Scientist: The target is a signal transduction histidine kinase dimerisation/phosphoacceptor domain-containing protein from Blastopirellula.

Target sequence: MTADNGATSADAAARKEQLRQLGHDIKSYLGVVTMGFQALDGAKGDPEEFAELFGIIQEDGIKPLKQTVLDMVKLACEEE

Starting nanobody: EVQLVESGGGLVQAGGSLRLSCVASGIAVSELWIAWYRQPPGNERDWVATIMNGKDFYADSVKGRFTVSRDNAKNTLYLQMNSLEPEDTATYYCWDTLNEIWGQGTLVTVSS

Every structure and binding outcome here comes from prediction, not measurement.

Numbering sequentially along each chain, the first trial changes binder Trp33 to Val in CDR1. The starting design has no reliable pose, so the tryptophan's contacts are unknown. What happens?

Colleague: The change is predicted to improve binding and is kept. Val33 rests against Gly31, Val32 and Met35 on a target helix. Glycine leaves the helix surface exposed, and a compact side chain probably allows a closer approach than tryptophan.

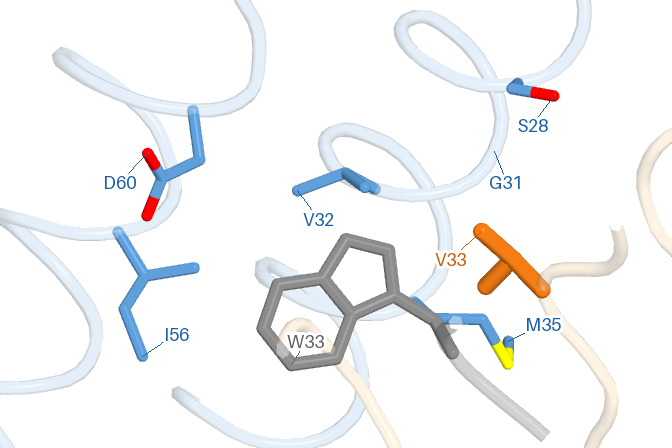
Binder Trp33 to Val near target Gly31, Val32 and Met35, with the old side chain gray, the new orange and target residues blue. Each close-up shows one of several predicted models, with close polar atoms joined by dashes; some don't hold up in repeat predictions, and the text doesn't count them.

Scientist: Next come binder Val29 to Ile, Met52 to Leu and Lys55 to Leu. Val29 has no steady contact, Met52 touches target Val32, Met35 and Gly36, and Lys55 forms a salt bridge with target Glu52.

Colleague: Together they are predicted to be beneficial, and all carry forward. Leu52 touches only target Met35, Leu55 meets target Glu52 without the bridge, and Ile29 makes no lasting contact. These contacts don't explain the gain.

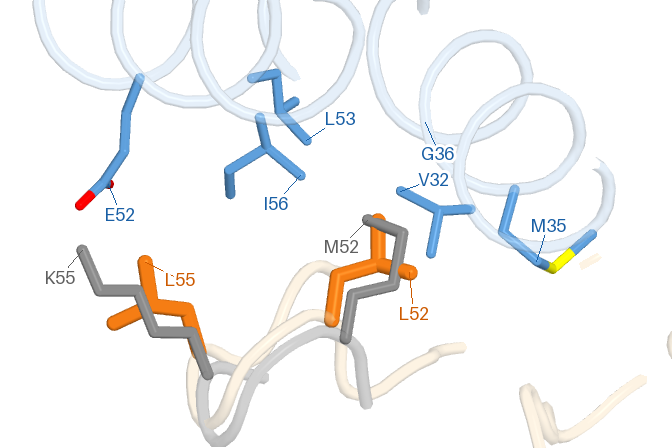
Binder Met52 to Leu and Lys55 to Leu near target Met35 and Glu52.

Scientist: What about binder Asn53 to Leu and Phe57 to Leu, in CDR2? Asn53 hydrogen-bonds to target Asp60, while Phe57 covers target Ala39, Glu49, Leu53 and Ile56.

Colleague: The pair is predicted to impair binding and is dropped. Binder Leu53 touches target Asp60 without a hydrogen bond, and Leu57 reaches only target Ala39 and Leu53. Either loss could matter.

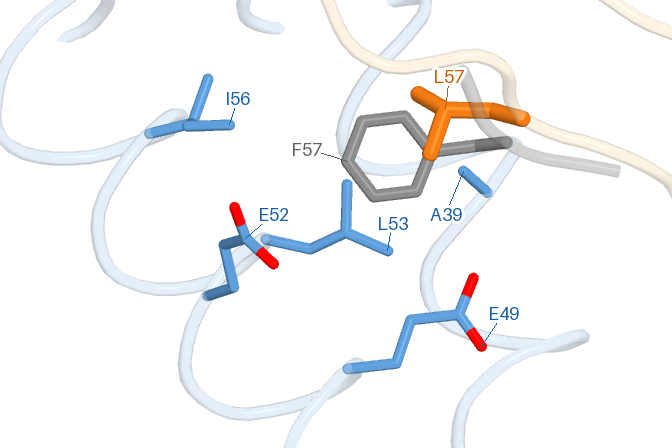
Binder Phe57 to Leu near target Ala39, Glu49, Leu53 and Ile56.

Scientist: And binder Ile27 to Thr, Leu55 to Phe and Phe57 to Met? Ile27 grazes target His24, Leu55 touches target Glu52, and Phe57 occupies the patch around target Leu53.

Colleague: This is predicted to be strongly deleterious, so the running best stands. No dependable pose emerges. Losing the ring at 57 may contribute, but that change isn't isolated.

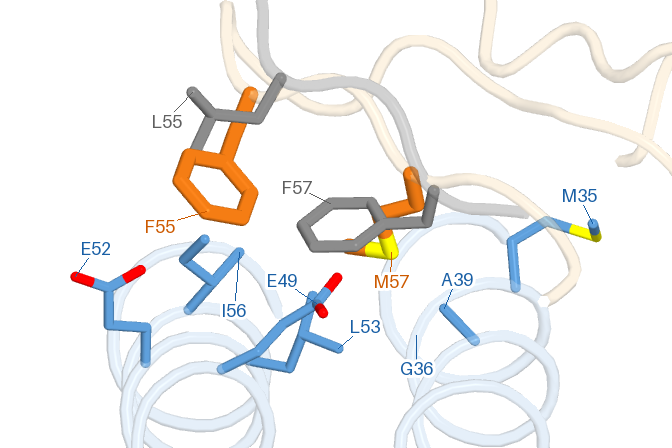
Binder Phe57 to Met and Leu55 to Phe near target Ala39, Glu52 and Leu53.

Scientist: The next trial has binder Asp56 to Gly and Leu98 to Val. Asp56 has no stable partner; Leu98, in CDR3, lies against target His24, Lys27 and Ser28.

Colleague: They are predicted to improve binding, and both stay. Val98 retains target Lys27 and Ser28, binder Glu31 gains a backbone hydrogen bond to target His24, and binder Leu52 reaches target Ile56. The smaller residues may let the loops settle differently.

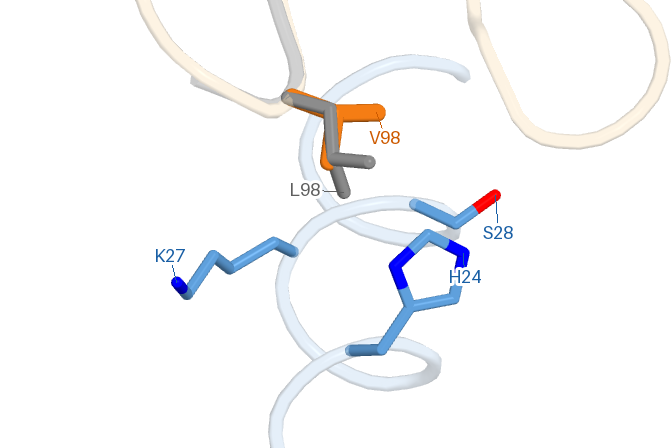
Binder Leu98 to Val near target His24, Lys27 and Ser28.

Scientist: How do binder Glu31 to Tyr and Asn53 to Glu fare? Glu31 has backbone and side-chain hydrogen bonds to target His24, and Asn53 bonds to target Asp60.

Colleague: The combination is predicted to be neutral and isn't adopted. Tyr31 preserves the backbone bond. Glu53 touches target Ile56 and Asp60, and the added packing may offset repulsion between the two acids.

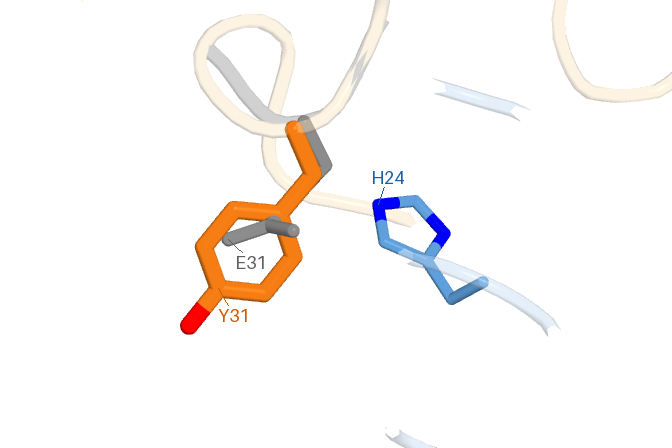
Binder Glu31 to Tyr beside target His24.

Scientist: Now binder Val33 to Leu, Leu52 to Met, Asn53 to Lys and Thr97 to Leu. Val33 touches target Ser28, Gly31, Val32 and Met35; Leu52 touches target Val32, Met35 and Ile56. Asn53 bonds to target Asp60, and Thr97 meets target Met35.

Colleague: These are predicted to impair binding severely and are discarded. Lys53 gains a salt bridge to target Asp60, and Leu97 adds target Gly31 and Thr34, but binder Glu31 loses both bonds to target His24. Extra bulk at 33 and 97 may shift the binder along the helix.

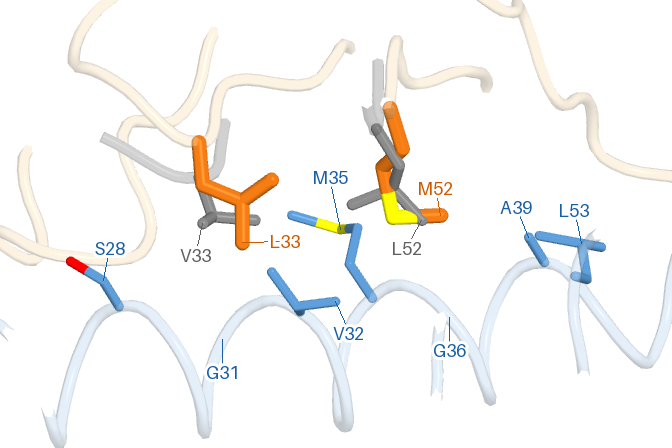
Binder Val33 to Leu and Leu52 to Met near target Gly31, Val32 and Met35.

Scientist: What of binder Val33 to Ala with Asn53 to Arg? Again, Val33 sits around target Gly31 and Asn53 bonds to target Asp60.

Colleague: That is predicted to be deleterious, leaving the running best unchanged. Arg53 forms a salt bridge with target Asp60, but Ala33 touches only target Gly31, and binder Glu31 loses its backbone bond. Alanine is probably too small to fill the space.

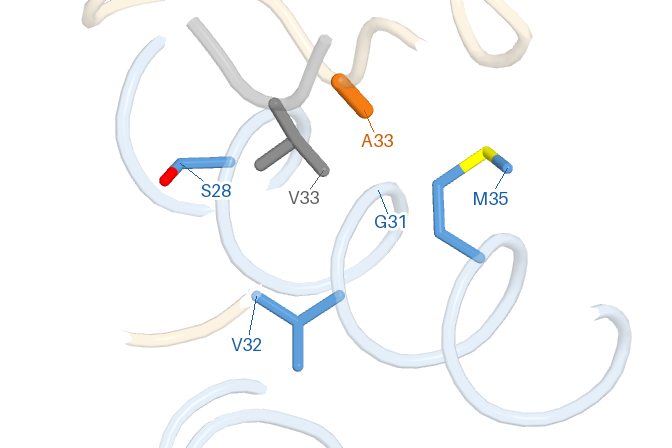
Binder Val33 to Ala near target Ser28, Gly31, Val32 and Met35.

Scientist: Then binder Thr50 to Pro, Leu52 to Tyr and Tyr58 to Arg? Thr50 and Leu52 both contact target Met35, and Tyr58 brushes target Gly42.

Colleague: The set is predicted to be highly deleterious and is rejected. The binder can't be placed reliably. Proline might distort its strand, or tyrosine might crowd the helix.

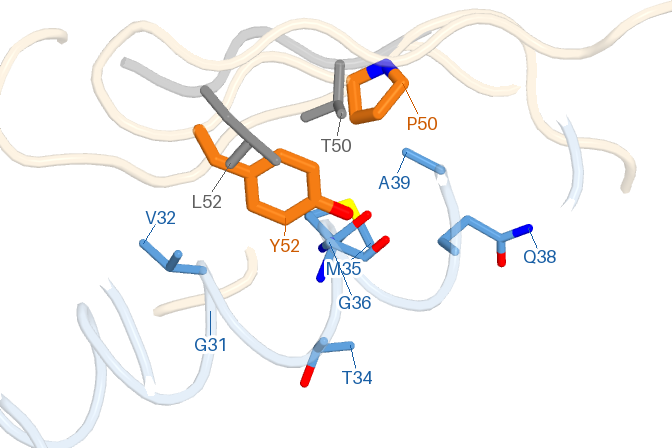
Binder Leu52 to Tyr and Thr50 to Pro, laid onto the earlier design's pose, near target Val32, Met35 and Gln38.

Scientist: Next are binder Ile34 to Leu, Asn53 to Arg, Leu55 to Lys and Thr97 to Ala. Ile34 lacks a steady contact; the others meet target Asp60, Glu52 and Met35, respectively.

Colleague: This is predicted to improve binding and becomes the running best. Arg53 and Lys55 form salt bridges with target Asp60 and Glu52, and Arg53 also leans on target Ile56. Ala97 touches target Gly31 and Met35, and binder Ala35 joins it on that methionine. Leu34 still has no partner. Complementary charge and a closer fit may both help, though neither is isolated.

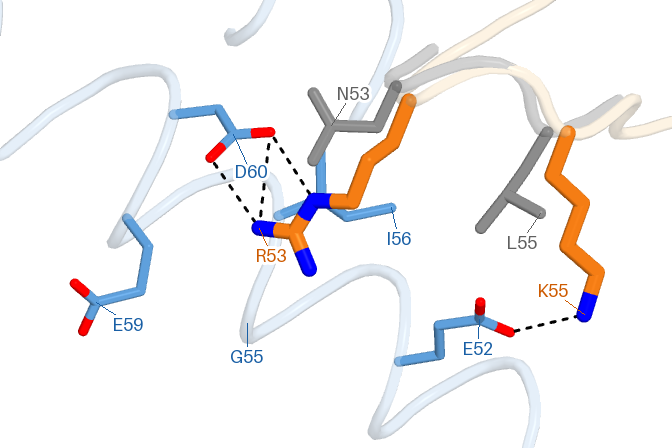
Binder Asn53 to Arg and Leu55 to Lys near target Glu52, Ile56 and Asp60.

Scientist: What does binder Phe57 to Ala do alone? The ring still spans target Ala39, Glu49, Leu53 and Ile56.

Colleague: It is predicted to impair binding, so phenylalanine stays. Ala57 reaches only target Ala39. This single change suggests that covering the largely hydrophobic patch matters.

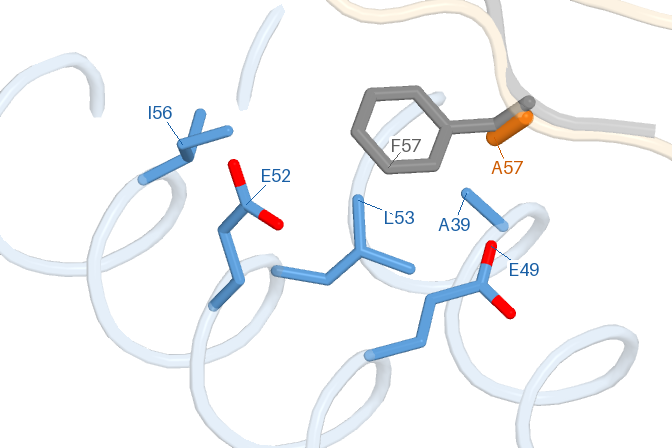
Binder Phe57 to Ala near target Ala39, Glu49, Leu53 and Ile56.

Scientist: And binder Phe57 to Ile with Val98 to Asn? Phe57 covers that patch, while Val98 touches target Lys27 and Ser28.

Colleague: The pair is predicted to impair binding greatly, and neither is kept. Ile57 loses target Glu49 and Ile56, while Asn98 hydrogen-bonds to target Ser28. That bond apparently can't repay the lost packing and the cost of taking an amide out of water.

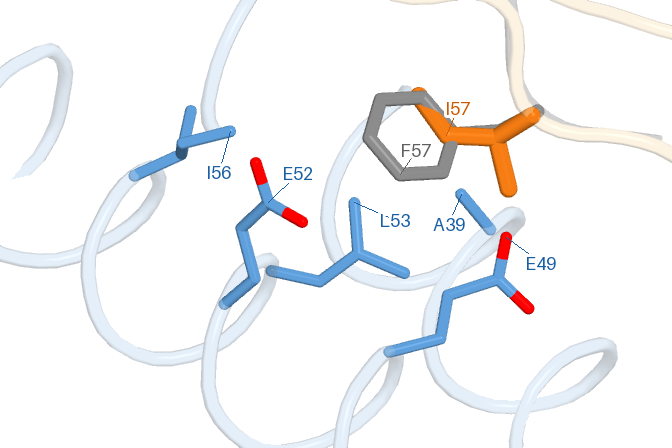
Binder Phe57 to Ile near target Ala39, Glu49, Leu53 and Ile56.

Scientist: Consider binder Ile27 to Val, Leu52 to Ile, Arg53 to Lys and Val98 to Ile. Ile27 skims target His24, Leu52 touches target Met35 and Ile56, Arg53 engages target Ile56 and Asp60, and Val98 meets target Lys27 and Ser28.

Colleague: These are predicted to be deleterious and are set aside. Lys53 keeps the salt bridge, but neither it nor Ile52 reaches target Ile56. Binder Glu31, Val33 and Ala97 also lose contacts, suggesting that shape matters even when chemistry is conserved.

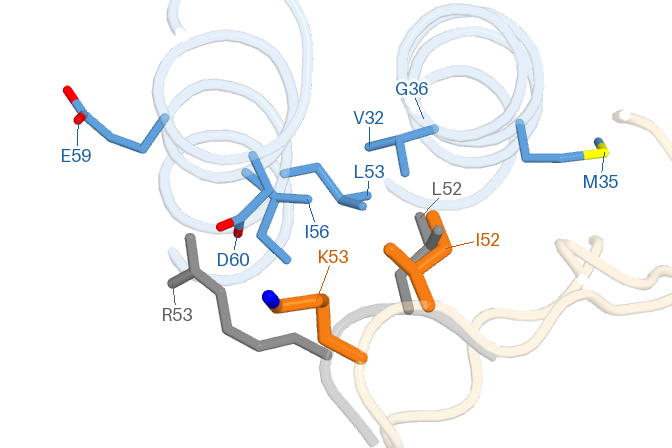
Binder Leu52 to Ile and Arg53 to Lys near target Met35, Ile56 and Asp60.

Scientist: How about binder Leu52 to Tyr, Phe57 to Met and Tyr58 to Ser? Leu52 contacts target Met35 and Ile56, Phe57 fills its patch, and Tyr58 grazes target Gly42.

Colleague: They are predicted to be strongly deleterious, and the running best holds. Tyr52 hydrogen-bonds to target Asp60 but leaves target Met35, and Met57 loses target Ala39. Binder Ser58 and Tyr37 gain hydrogen bonds to target Glu49 and Gln38. The new bonds seem a poor substitute for the original packing.

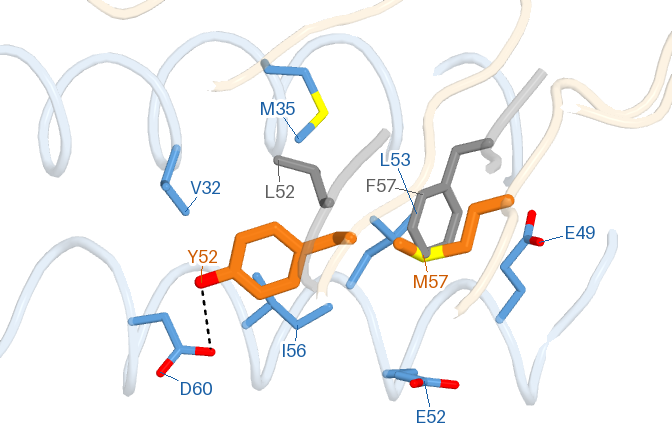
Binder Phe57 to Met and Leu52 to Tyr near target Met35, Ile56 and Asp60.

Scientist: Next is binder Glu31 to Asp. The glutamate hydrogen-bonds to target His24 through both backbone and side chain.

Colleague: It is predicted to be neutral, and glutamate remains. Asp31 only brushes target His24 and Ser28, so those bonds appear dispensable.

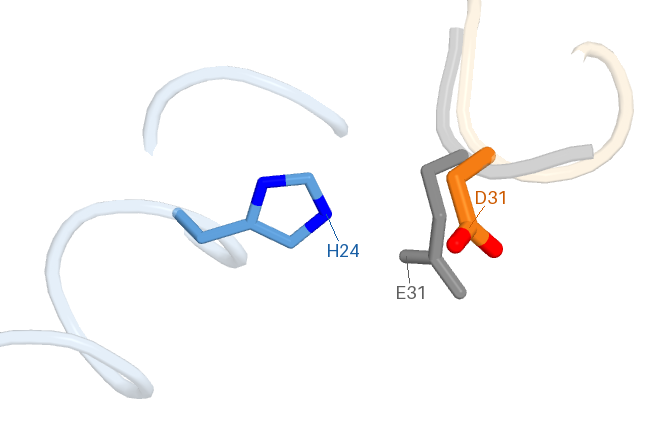
Binder Glu31 to Asp beside target His24.

Scientist: And binder Glu31 to Ser with Phe57 to Trp, starting from the same bonds to target His24 and the patch around target Leu53?

Colleague: Predicted binding is about the same, so neither carries forward. Ser31 makes only glancing contact. Trp57 covers the patch and adds target Glu52, while binder Lys55 stops packing there. A larger aromatic ring seems tolerated.

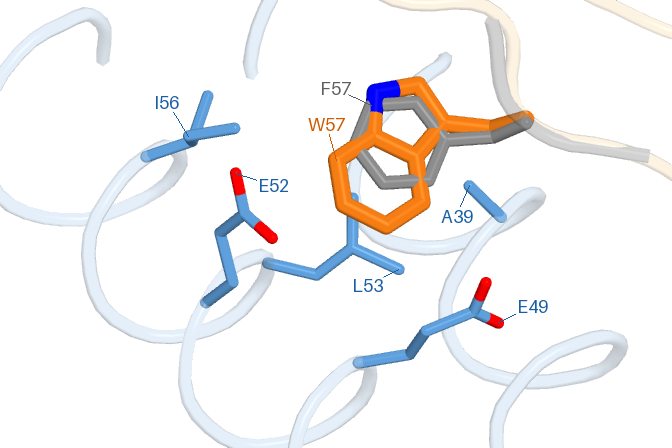
Binder Phe57 to Trp near target Ala39, Glu49, Glu52, Leu53 and Ile56.

Scientist: Now binder Val33 to Ser, Leu52 to Asn, Phe57 to Val and Ala97 to Ser. Val33, Leu52 and Ala97 all touch target Met35, and Phe57 holds the neighbouring patch.

Colleague: This is predicted to impair binding severely and is dropped. There is no trustworthy pose. Polar side chains and a missing ring probably leave too little hydrophobic surface to match the target.

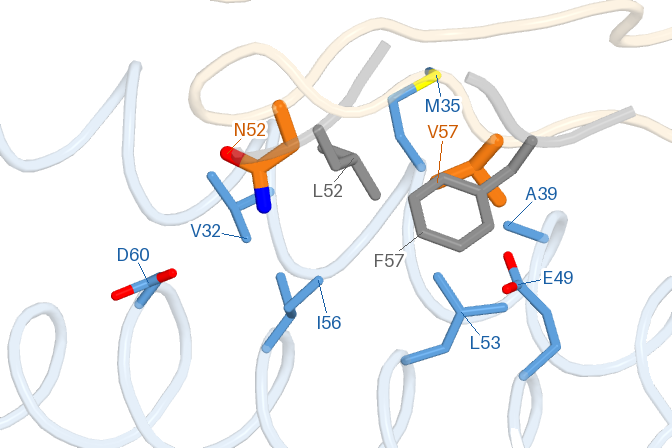
Binder Phe57 to Val and Leu52 to Asn near target Met35, Ala39, Leu53 and Ile56.

Scientist: What follows from binder Lys55 to Asn? The lysine makes a salt bridge with target Glu52.

Colleague: The change is predicted to be neutral, and lysine stays. Asn55 hydrogen-bonds to target Glu52, which binder Phe57 now also touches. Positive charge seems optional here.

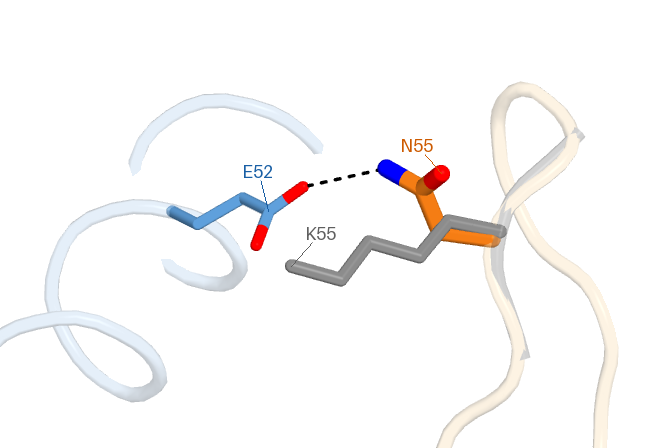
Binder Lys55 to Asn beside target Glu52.

Scientist: And binder Thr50 to Leu with Leu52 to Asp? Both old residues touch target Met35, and Leu52 also reaches target Ile56.

Colleague: They are predicted to be highly deleterious and aren't kept. No reliable pose remains. Burying a charge against hydrophobic residues is likely costly, though added bulk at 50 could contribute.

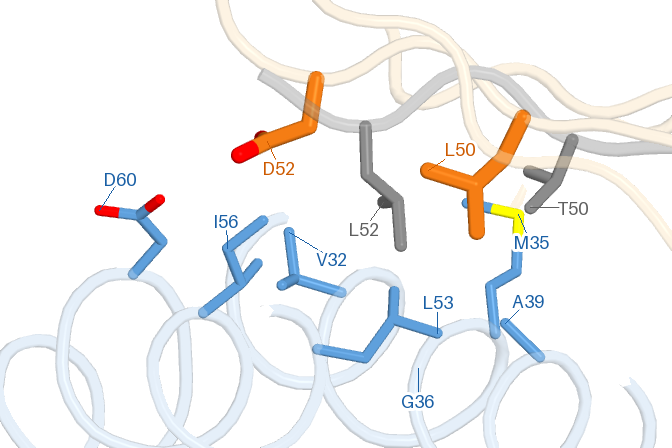
Binder Leu52 to Asp and Thr50 to Leu near target Val32, Met35 and Ile56.

Scientist: Which design is best overall?

Colleague: The one from the tenth trial, which has a confidently modelled interface and is predicted to bind far better than the start. It carries Val29 to Ile, Trp33 to Val, Ile34 to Leu, Met52 to Leu, Asn53 to Arg, Asp56 to Gly, Thr97 to Ala and Leu98 to Val, with Lys55 restored.

Final sequence: EVQLVESGGGLVQAGGSLRLSCVASGIAISELVLAWYRQPPGNERDWVATILRGKGFYADSVKGRFTVSRDNAKNTLYLQMNSLEPEDTATYYCWDAVNEIWGQGTLVTVSS

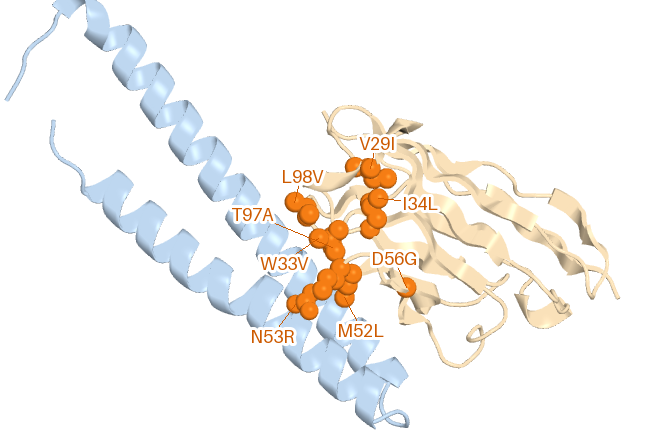
The final complex, with the target pale blue, the binder pale orange and side chains that differ from the start as orange spheres.

Scientist: So what does this target want from a binder?

Colleague: The predictions favor compact, mostly hydrophobic side chains around target Gly31, Val32 and Met35: binder Val33, Ala35, Thr50, Leu52 and Ala97, with Val98 nearby. They favor an aromatic ring at binder 57 over target Ala39, Leu53 and Ile56. Val33 and Phe57 have support from single changes; the others rest on combinations or contacts.

At the edge, binder Arg53 suits target Ile56 and Asp60, although its salt bridge doesn't guarantee a gain, while binder positions 31 and 55 are tolerant. In the framework, Trp47 rests on target Gln38 and Ala39, and Lys63 pairs with target Glu49.

The predictions disfavor tryptophan at binder 33 and losing the ring at 57. They also disfavor combinations that put leucine, alanine or serine at 33, or tyrosine, asparagine or aspartate at 52. Overall, they favor preserving close hydrophobic packing over trading it for new hydrogen bonds.